Target, a putative immunity protein from Rothia dentocariosa (possibly a single domain of it): METLQSAPDPKDLTLSIDERRELIVWAADCMYRILPIFEKQYPADPRLRQGLAAVAEFNRGALSVGTMRQHALLCHATARDCETPSAQAVARACGHAIAIAHMGAHARNIERYTRKVL

Starting binder, a 70-residue minibinder: NSDDLFKKVDLEKLAKEVKAEVARTGADAYTAARKVVKAYLRKNGLEVDEHDLSELIMKVLTVYDKQQEQ

The site is mostly helical and rich in arginine (R69, R80, R92, R112) and histidine (H76, H96, H102, H106), with a nonpolar patch at A72 and L73. The binder meets it chiefly through helix 4, with help from D3 on helix 1 and Y30 on helix 3. Every structure and binding effect described here is a computed prediction, not a measurement. Each variant is compared with its parent, the best design up to that point.

## Variant 1: D49G, E55R, D65M

Together, D49G, E55R and D65M are predicted to impair binding severely. In the parent, binder E55 and D65 form salt bridges with target R80 and R69, while loop residue D49 only grazes R92. The variant cannot be placed reliably on the target. A plausible cause is the removal of three acids from a basic site, with R55 also bringing positive charge toward R80.

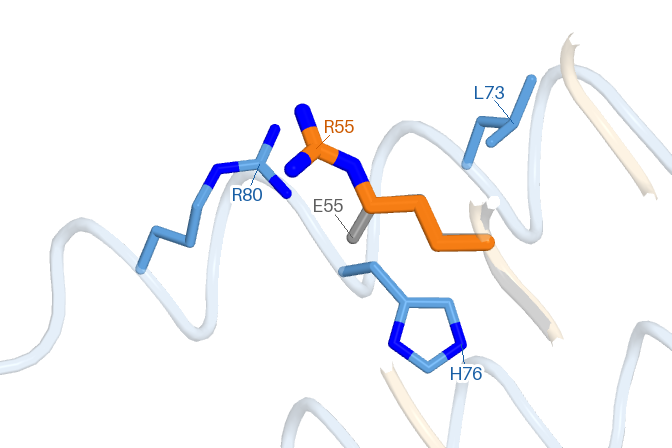
E55R overlaid on the parent's pose near target L73, H76 and R80, with the old side chain gray, the new one orange and target residues blue. Throughout, dashed lines are the polar contacts of just the one model drawn; the text follows the consensus of the predictions, so the two can differ.

## Variant 2: Y30F, S54M

The Y30F and S54M variant ranks far lower. Binder Y30 rests against target H102 and M103, and S54 lightly touches H76, H96 and H106. Phenylalanine keeps the ring but loses the hydroxyl, and methionine may be too large for the space among the histidines. With no dependable pose, the two effects cannot be separated.

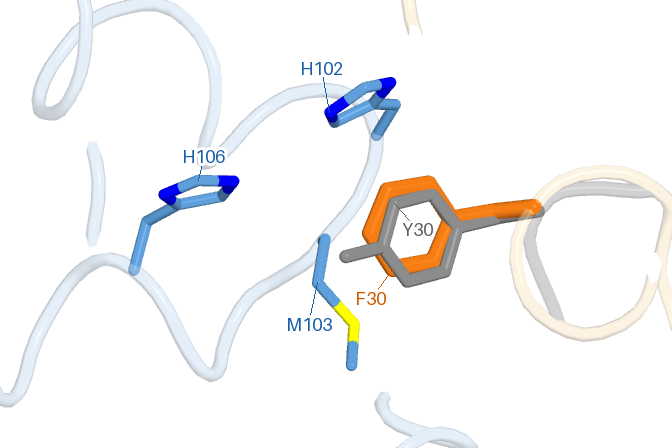
Y30F overlaid on the parent's pose, with target H102, M103 and H106.

## Variant 3: D3Q, K59Y

With D3Q and K59Y, predicted affinity decreases sharply. Both binder positions lie near target R80: D3 forms a salt bridge with it, while K59 brings a like charge close and leans on L73. The binding mode becomes uncertain. Any relief from removing the lysine's charge may be outweighed by the lost bridge or the bulky ring.

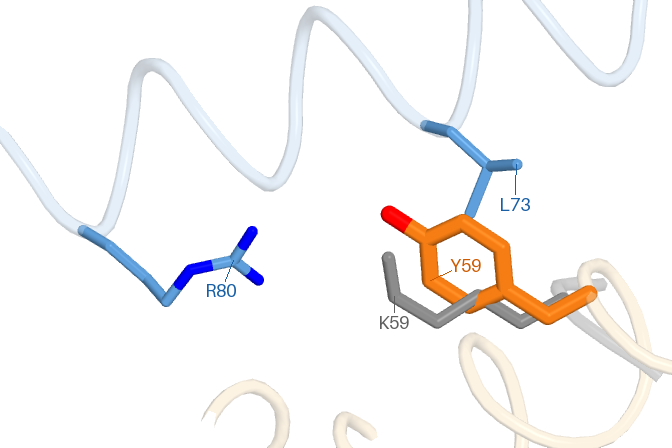
K59Y beside target L73 and R80.

## Variant 4: E50M, L61T

Combining E50M with L61T greatly diminishes predicted binding. Binder E50 pairs with target R112 and both hydrogen-bonds to and lies against Y113, while L61 contacts R69. No clear pose emerges. Methionine cannot replace the carboxylate's polar bonds, and threonine offers less nonpolar surface than leucine, so either could contribute.

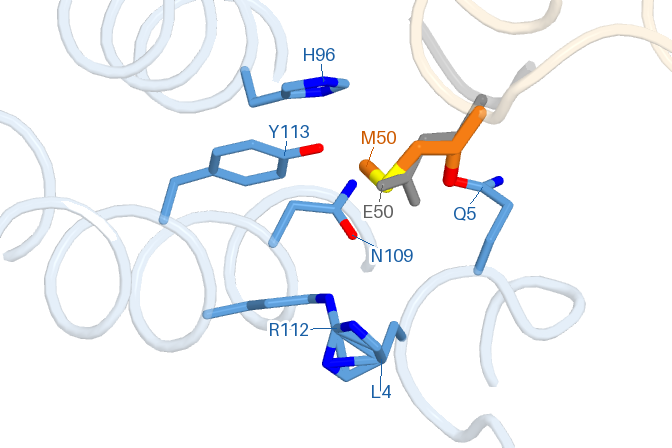
E50M among target residues including H96, N109, R112 and Y113.

## Variant 5: S2P, E50D, E55D

The S2P, E50D and E55D variant underperforms badly in silico, and its placement is unreliable. Binder S2 only brushes target R80, whereas E50 and E55 form salt bridges with R112 and R80. Aspartate keeps the charge but is one methylene shorter and less favorable in helices. Reach may therefore matter as well as charge, though the proline could share the blame.

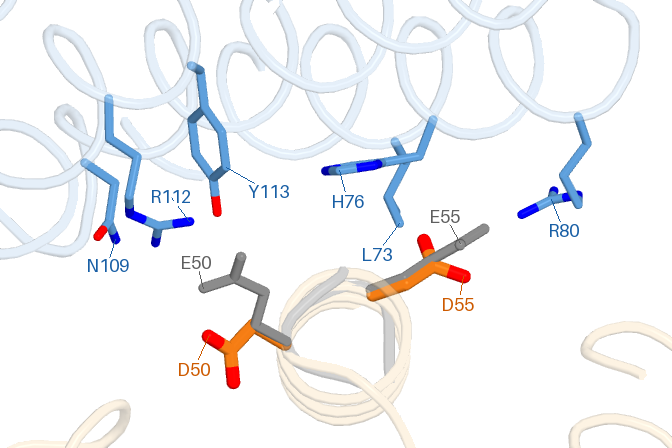
E50D and E55D overlaid on the parent's pose, with target L73, H76, R80, R112 and Y113.

## Variant 6: Y30L, E50Q, L61A

Y30L, E50Q and L61A are predicted to impair binding heavily, leaving no well-defined complex. Glutamine has the length of binder E50 but cannot form its salt bridge with target R112. The other mutations shrink the side chains that meet H102 and M103 (Y30) and R69 (L61), so the loss may be cumulative.

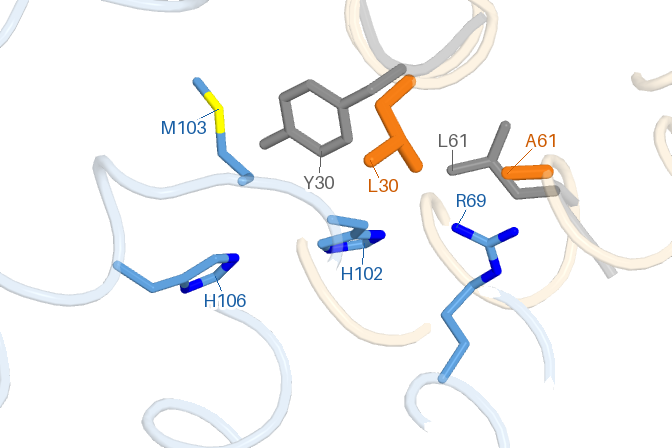
Y30L and L61A overlaid on the parent's pose, with target R69, H102, M103 and H106.

## Variant 7: H51N, M58V, K59E

A variant carrying H51N, M58V and K59E ranks much lower and has no trustworthy pose. Binder H51 hydrogen-bonds to target H96 and touches R92 and Y113, while M58 spans R69, A72, L73 and H102. Asparagine and valine probably cover less of these surfaces. Glutamate at 59 should suit nearby R80, but any benefit is hidden in this combination.

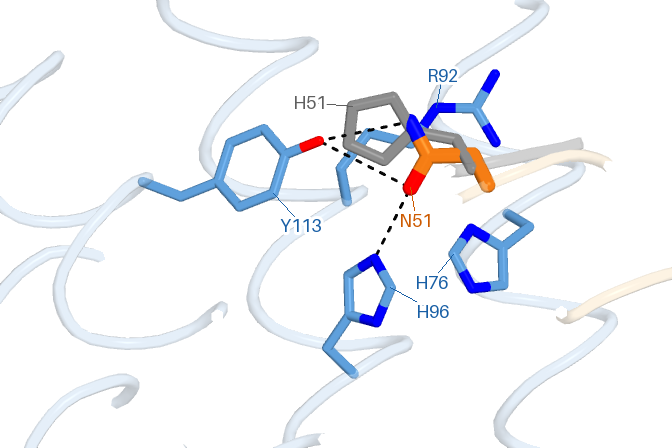
H51N with target H76, R92, H96 and Y113.

## Variant 8: Y30E, E55P

Predicted affinity falls steeply with Y30E and E55P, and the binder's position is unresolved. Y30E trades the ring lying against target H102 and M103 for an acid. E55P removes the side chain that meets L73, H76 and R80 and puts proline inside helix 4. Because proline lacks a backbone NH, it likely distorts the main binding helix.

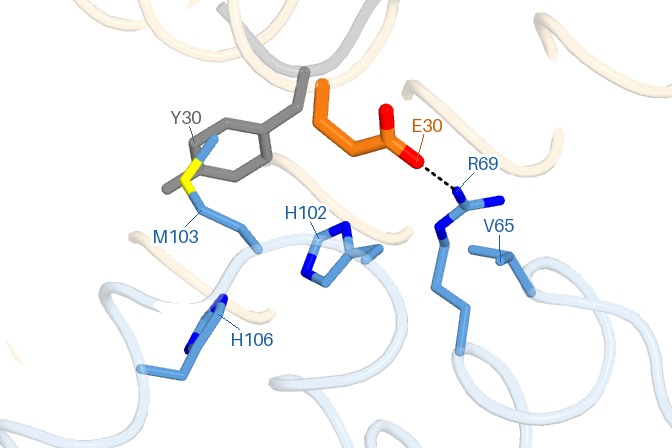
Y30E with target V65, R69, H102, M103 and H106.

## Variant 9: R34Y, K35R

R34Y and K35R are predicted to improve binding. Neither original residue, both on binder helix 3, has a persistent target contact. Afterwards Y34 just grazes target E2, and R35 still has no stable partner. These contacts do not explain the gain, although one less positive charge may help against a basic site. Both mutations carry forward into the new parent.

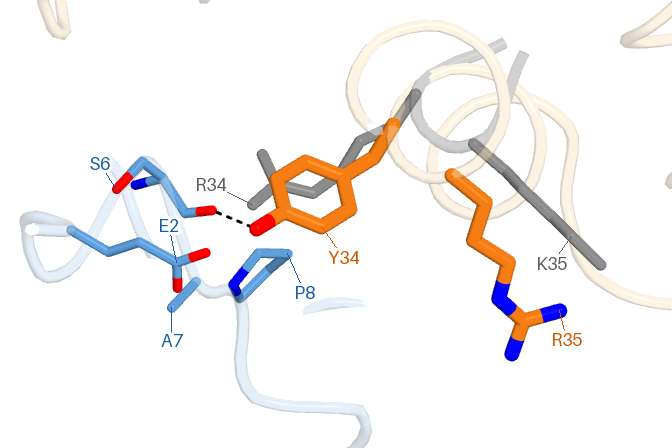
R34Y and K35R near target E2, S6, A7 and P8.

## Variant 10: E50P, K59R, L61A

Adding E50P, K59R and L61A strongly diminishes predicted binding, and no reliable pose remains. In this parent, binder E50 hydrogen-bonds to target T3 as well as Y113 and still pairs with R112; proline can do none of this. R59 preserves the like charge near R80, and A61 offers little surface to R69.

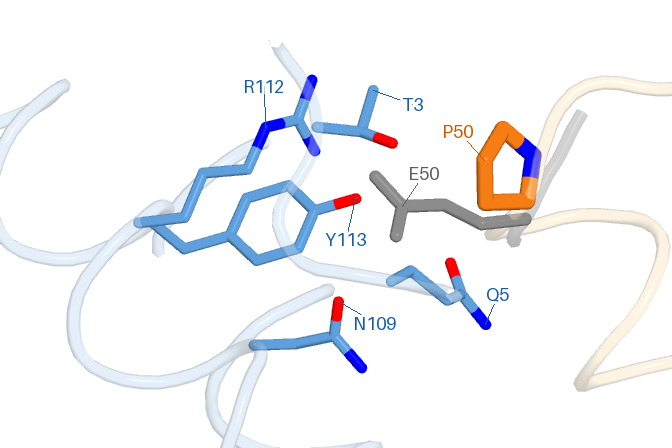
E50P with target T3, Q5, N109, R112 and Y113.

## Variant 11: Y34Q, H51D

The Y34Q and H51D pair underperforms by a wide margin in silico. Binder Q34 loses the faint contact with target E2. D51 keeps a hydrogen bond to H96, adds one to Y113 and forms a salt bridge with R92. E55 also pairs with R92 and gains contact with L73, and K59 no longer lies close to R80.

However, binder E50 loses both its hydrogen bond and its packing with target Y113. The aspartate may be competing with its neighbor, suggesting that new salt bridges need not repay a disturbed network.

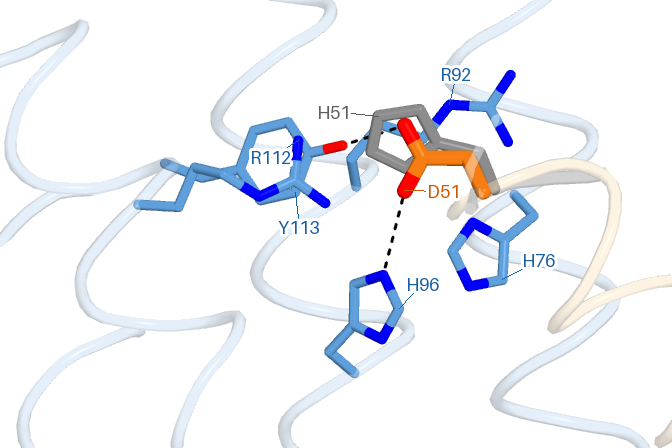
H51D with target H76, R92, H96, R112 and Y113.

## Variant 12: K38I, E69R

With K38I and E69R, the design ranks far below its parent and cannot be positioned with confidence. Isoleucine removes the salt bridge between binder K38 and target E2. Binder E69 has no lasting target contact, but reversing its charge may make the binder less compatible with the site's arginines.

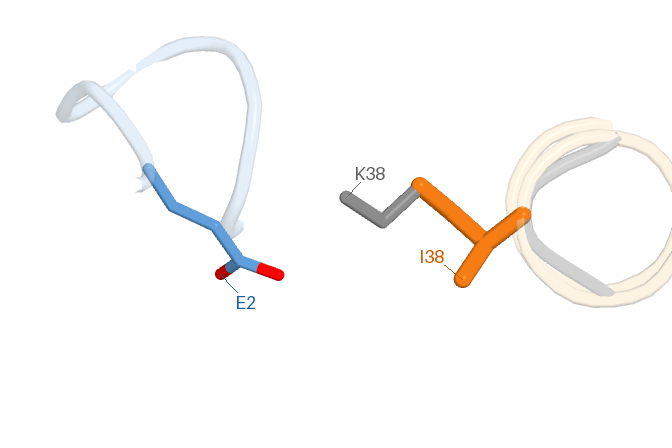
K38I overlaid on the parent's pose, with target E2.

## Variant 13: Y30L, L61W

Y30L with L61W brings a large decrease in predicted affinity and an uncertain pose. Leucine replaces the binder ring that meets target H102 and M103, while tryptophan may crowd the spot where L61 meets R69. Smaller and larger residues at 61 have now both fared poorly, though always alongside other mutations.

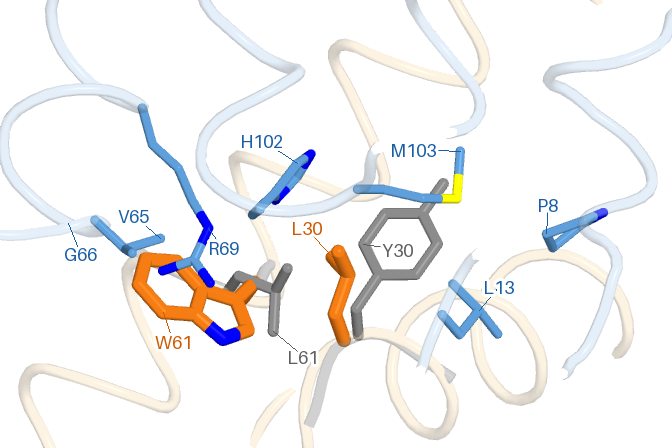
Y30L and L61W overlaid on the parent's pose, with target residues including V65, R69, H102 and M103.

## Variant 14: E50Y, S54Q

E50Y and S54Q are predicted to impair binding substantially. Binder Y50 lies against target H96, H106 and N109, hydrogen-bonding to the latter two. Q54 contacts H96 and H106 and hydrogen-bonds to H106. H51 adds packing with H96, and E55 gains a bridge to R92 but leaves H76.

Position 50 has meanwhile given up its links to target T3, R112 and Y113. The new neutral contacts appear to be a poor exchange for that charged anchor.

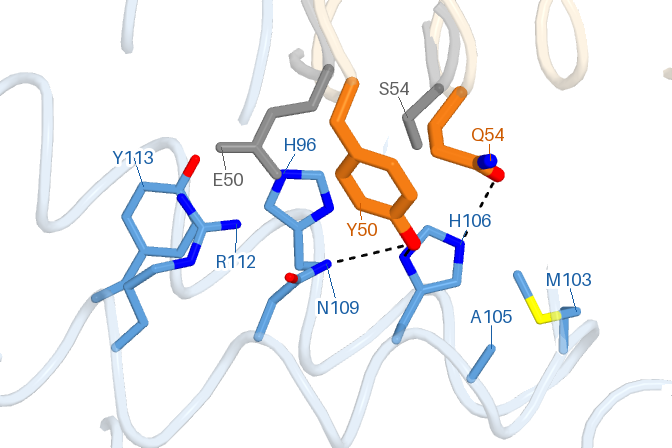
E50Y and S54Q with target residues including H96, H106, N109, R112 and Y113.

## Variant 15: D28V, Y34W, H51Q

The D28V, Y34W and H51Q variant ranks considerably lower, with no settled binding mode. Binder D28 has no regular target partner, and Y34 only skims E2. H51 is the most engaged of the three, and glutamine may not reproduce its ring's fit among target R92, H96 and Y113.

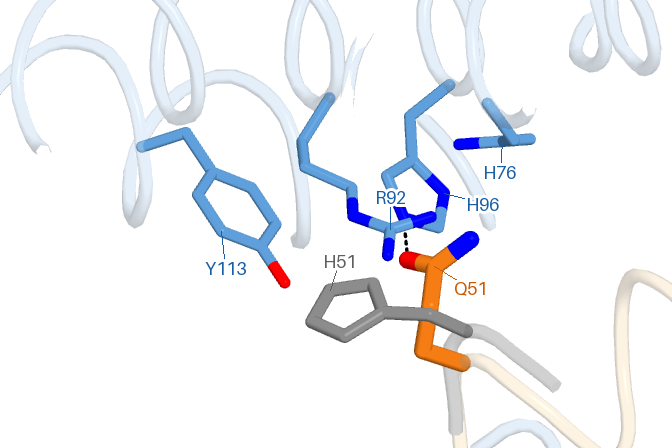
H51Q with target H76, R92, H96 and Y113.

## Variant 16: D28S, Y30E, L46I

D28S, Y30E and L46I are predicted to boost binding greatly, and all three are kept. Binder E30 gives up the tyrosine's contact with target M103, retains H102 and forms a salt bridge with R69. In the loops, S28 newly brushes T14, while position 46 has no stable target contact before or after. Elsewhere, Y34 settles against L13, E55 gains contact with L73 relative to the parent, and M58 loses H102.

The new bridge is the most plausible source of the gain, though no variant isolates it. Y30E also appears in variant 8, whose poor result may thus reflect E55P.

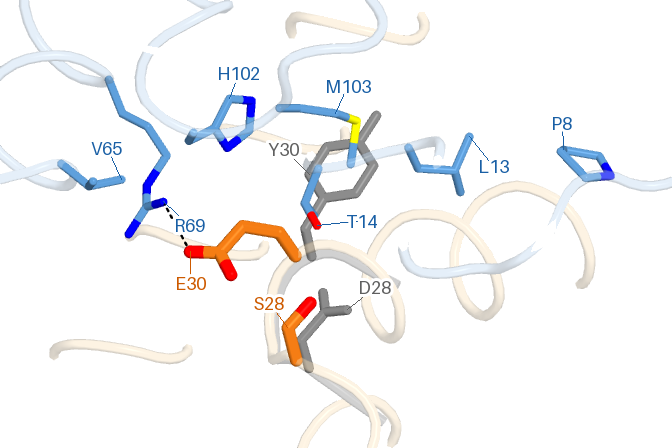
Y30E and D28S with target residues including L13, T14, R69, H102 and M103.

## The final design

Variant 16 is the best overall. It carries D28S, Y30E, R34Y, K35R and L46I, far outperforms the starting binder in silico and has a confidently predicted interface.

Final sequence: NSDDLFKKVDLEKLAKEVKAEVARTGASAETAAYRVVKAYLRKNGIEVDEHDLSELIMKVLTVYDKQQEQ

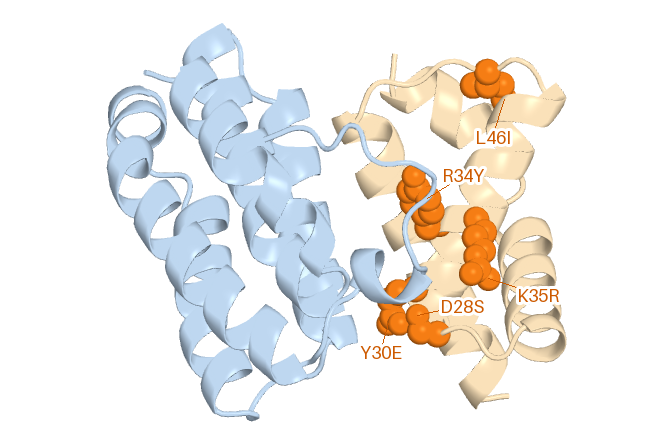
The final complex, with the target pale blue, the binder pale orange and side chains that differ from the start as orange spheres.

## What this target wants

The predictions favor acids placed to reach the target's arginines: binder E50 at R112 and Y113, E55 at R80, and both E30 and D65 at R69. Between them, flexible or nonpolar side chains provide packing, with M58 across R69, A72 and L73, L61 against R69, and K59 against L73. The ring of H51 meets R92 and hydrogen-bonds to H96, and T62 hydrogen-bonds to Q70.

Binder helix 3 extends the final interface. An aromatic Y34 rests on target L13, while T31 and R35 contact P10, with T31 also hydrogen-bonding to its backbone.

The predictions disfavor shortening or replacing the glutamates at 50 and 55, substituting H51, resizing L61, enlarging S54, adding net positive charge and placing proline in helix 4. Since every variant combines mutations, these are trends rather than isolated effects. Both gains come from changes to helix 3 and nearby loops that leave the sequence of helix 4 intact.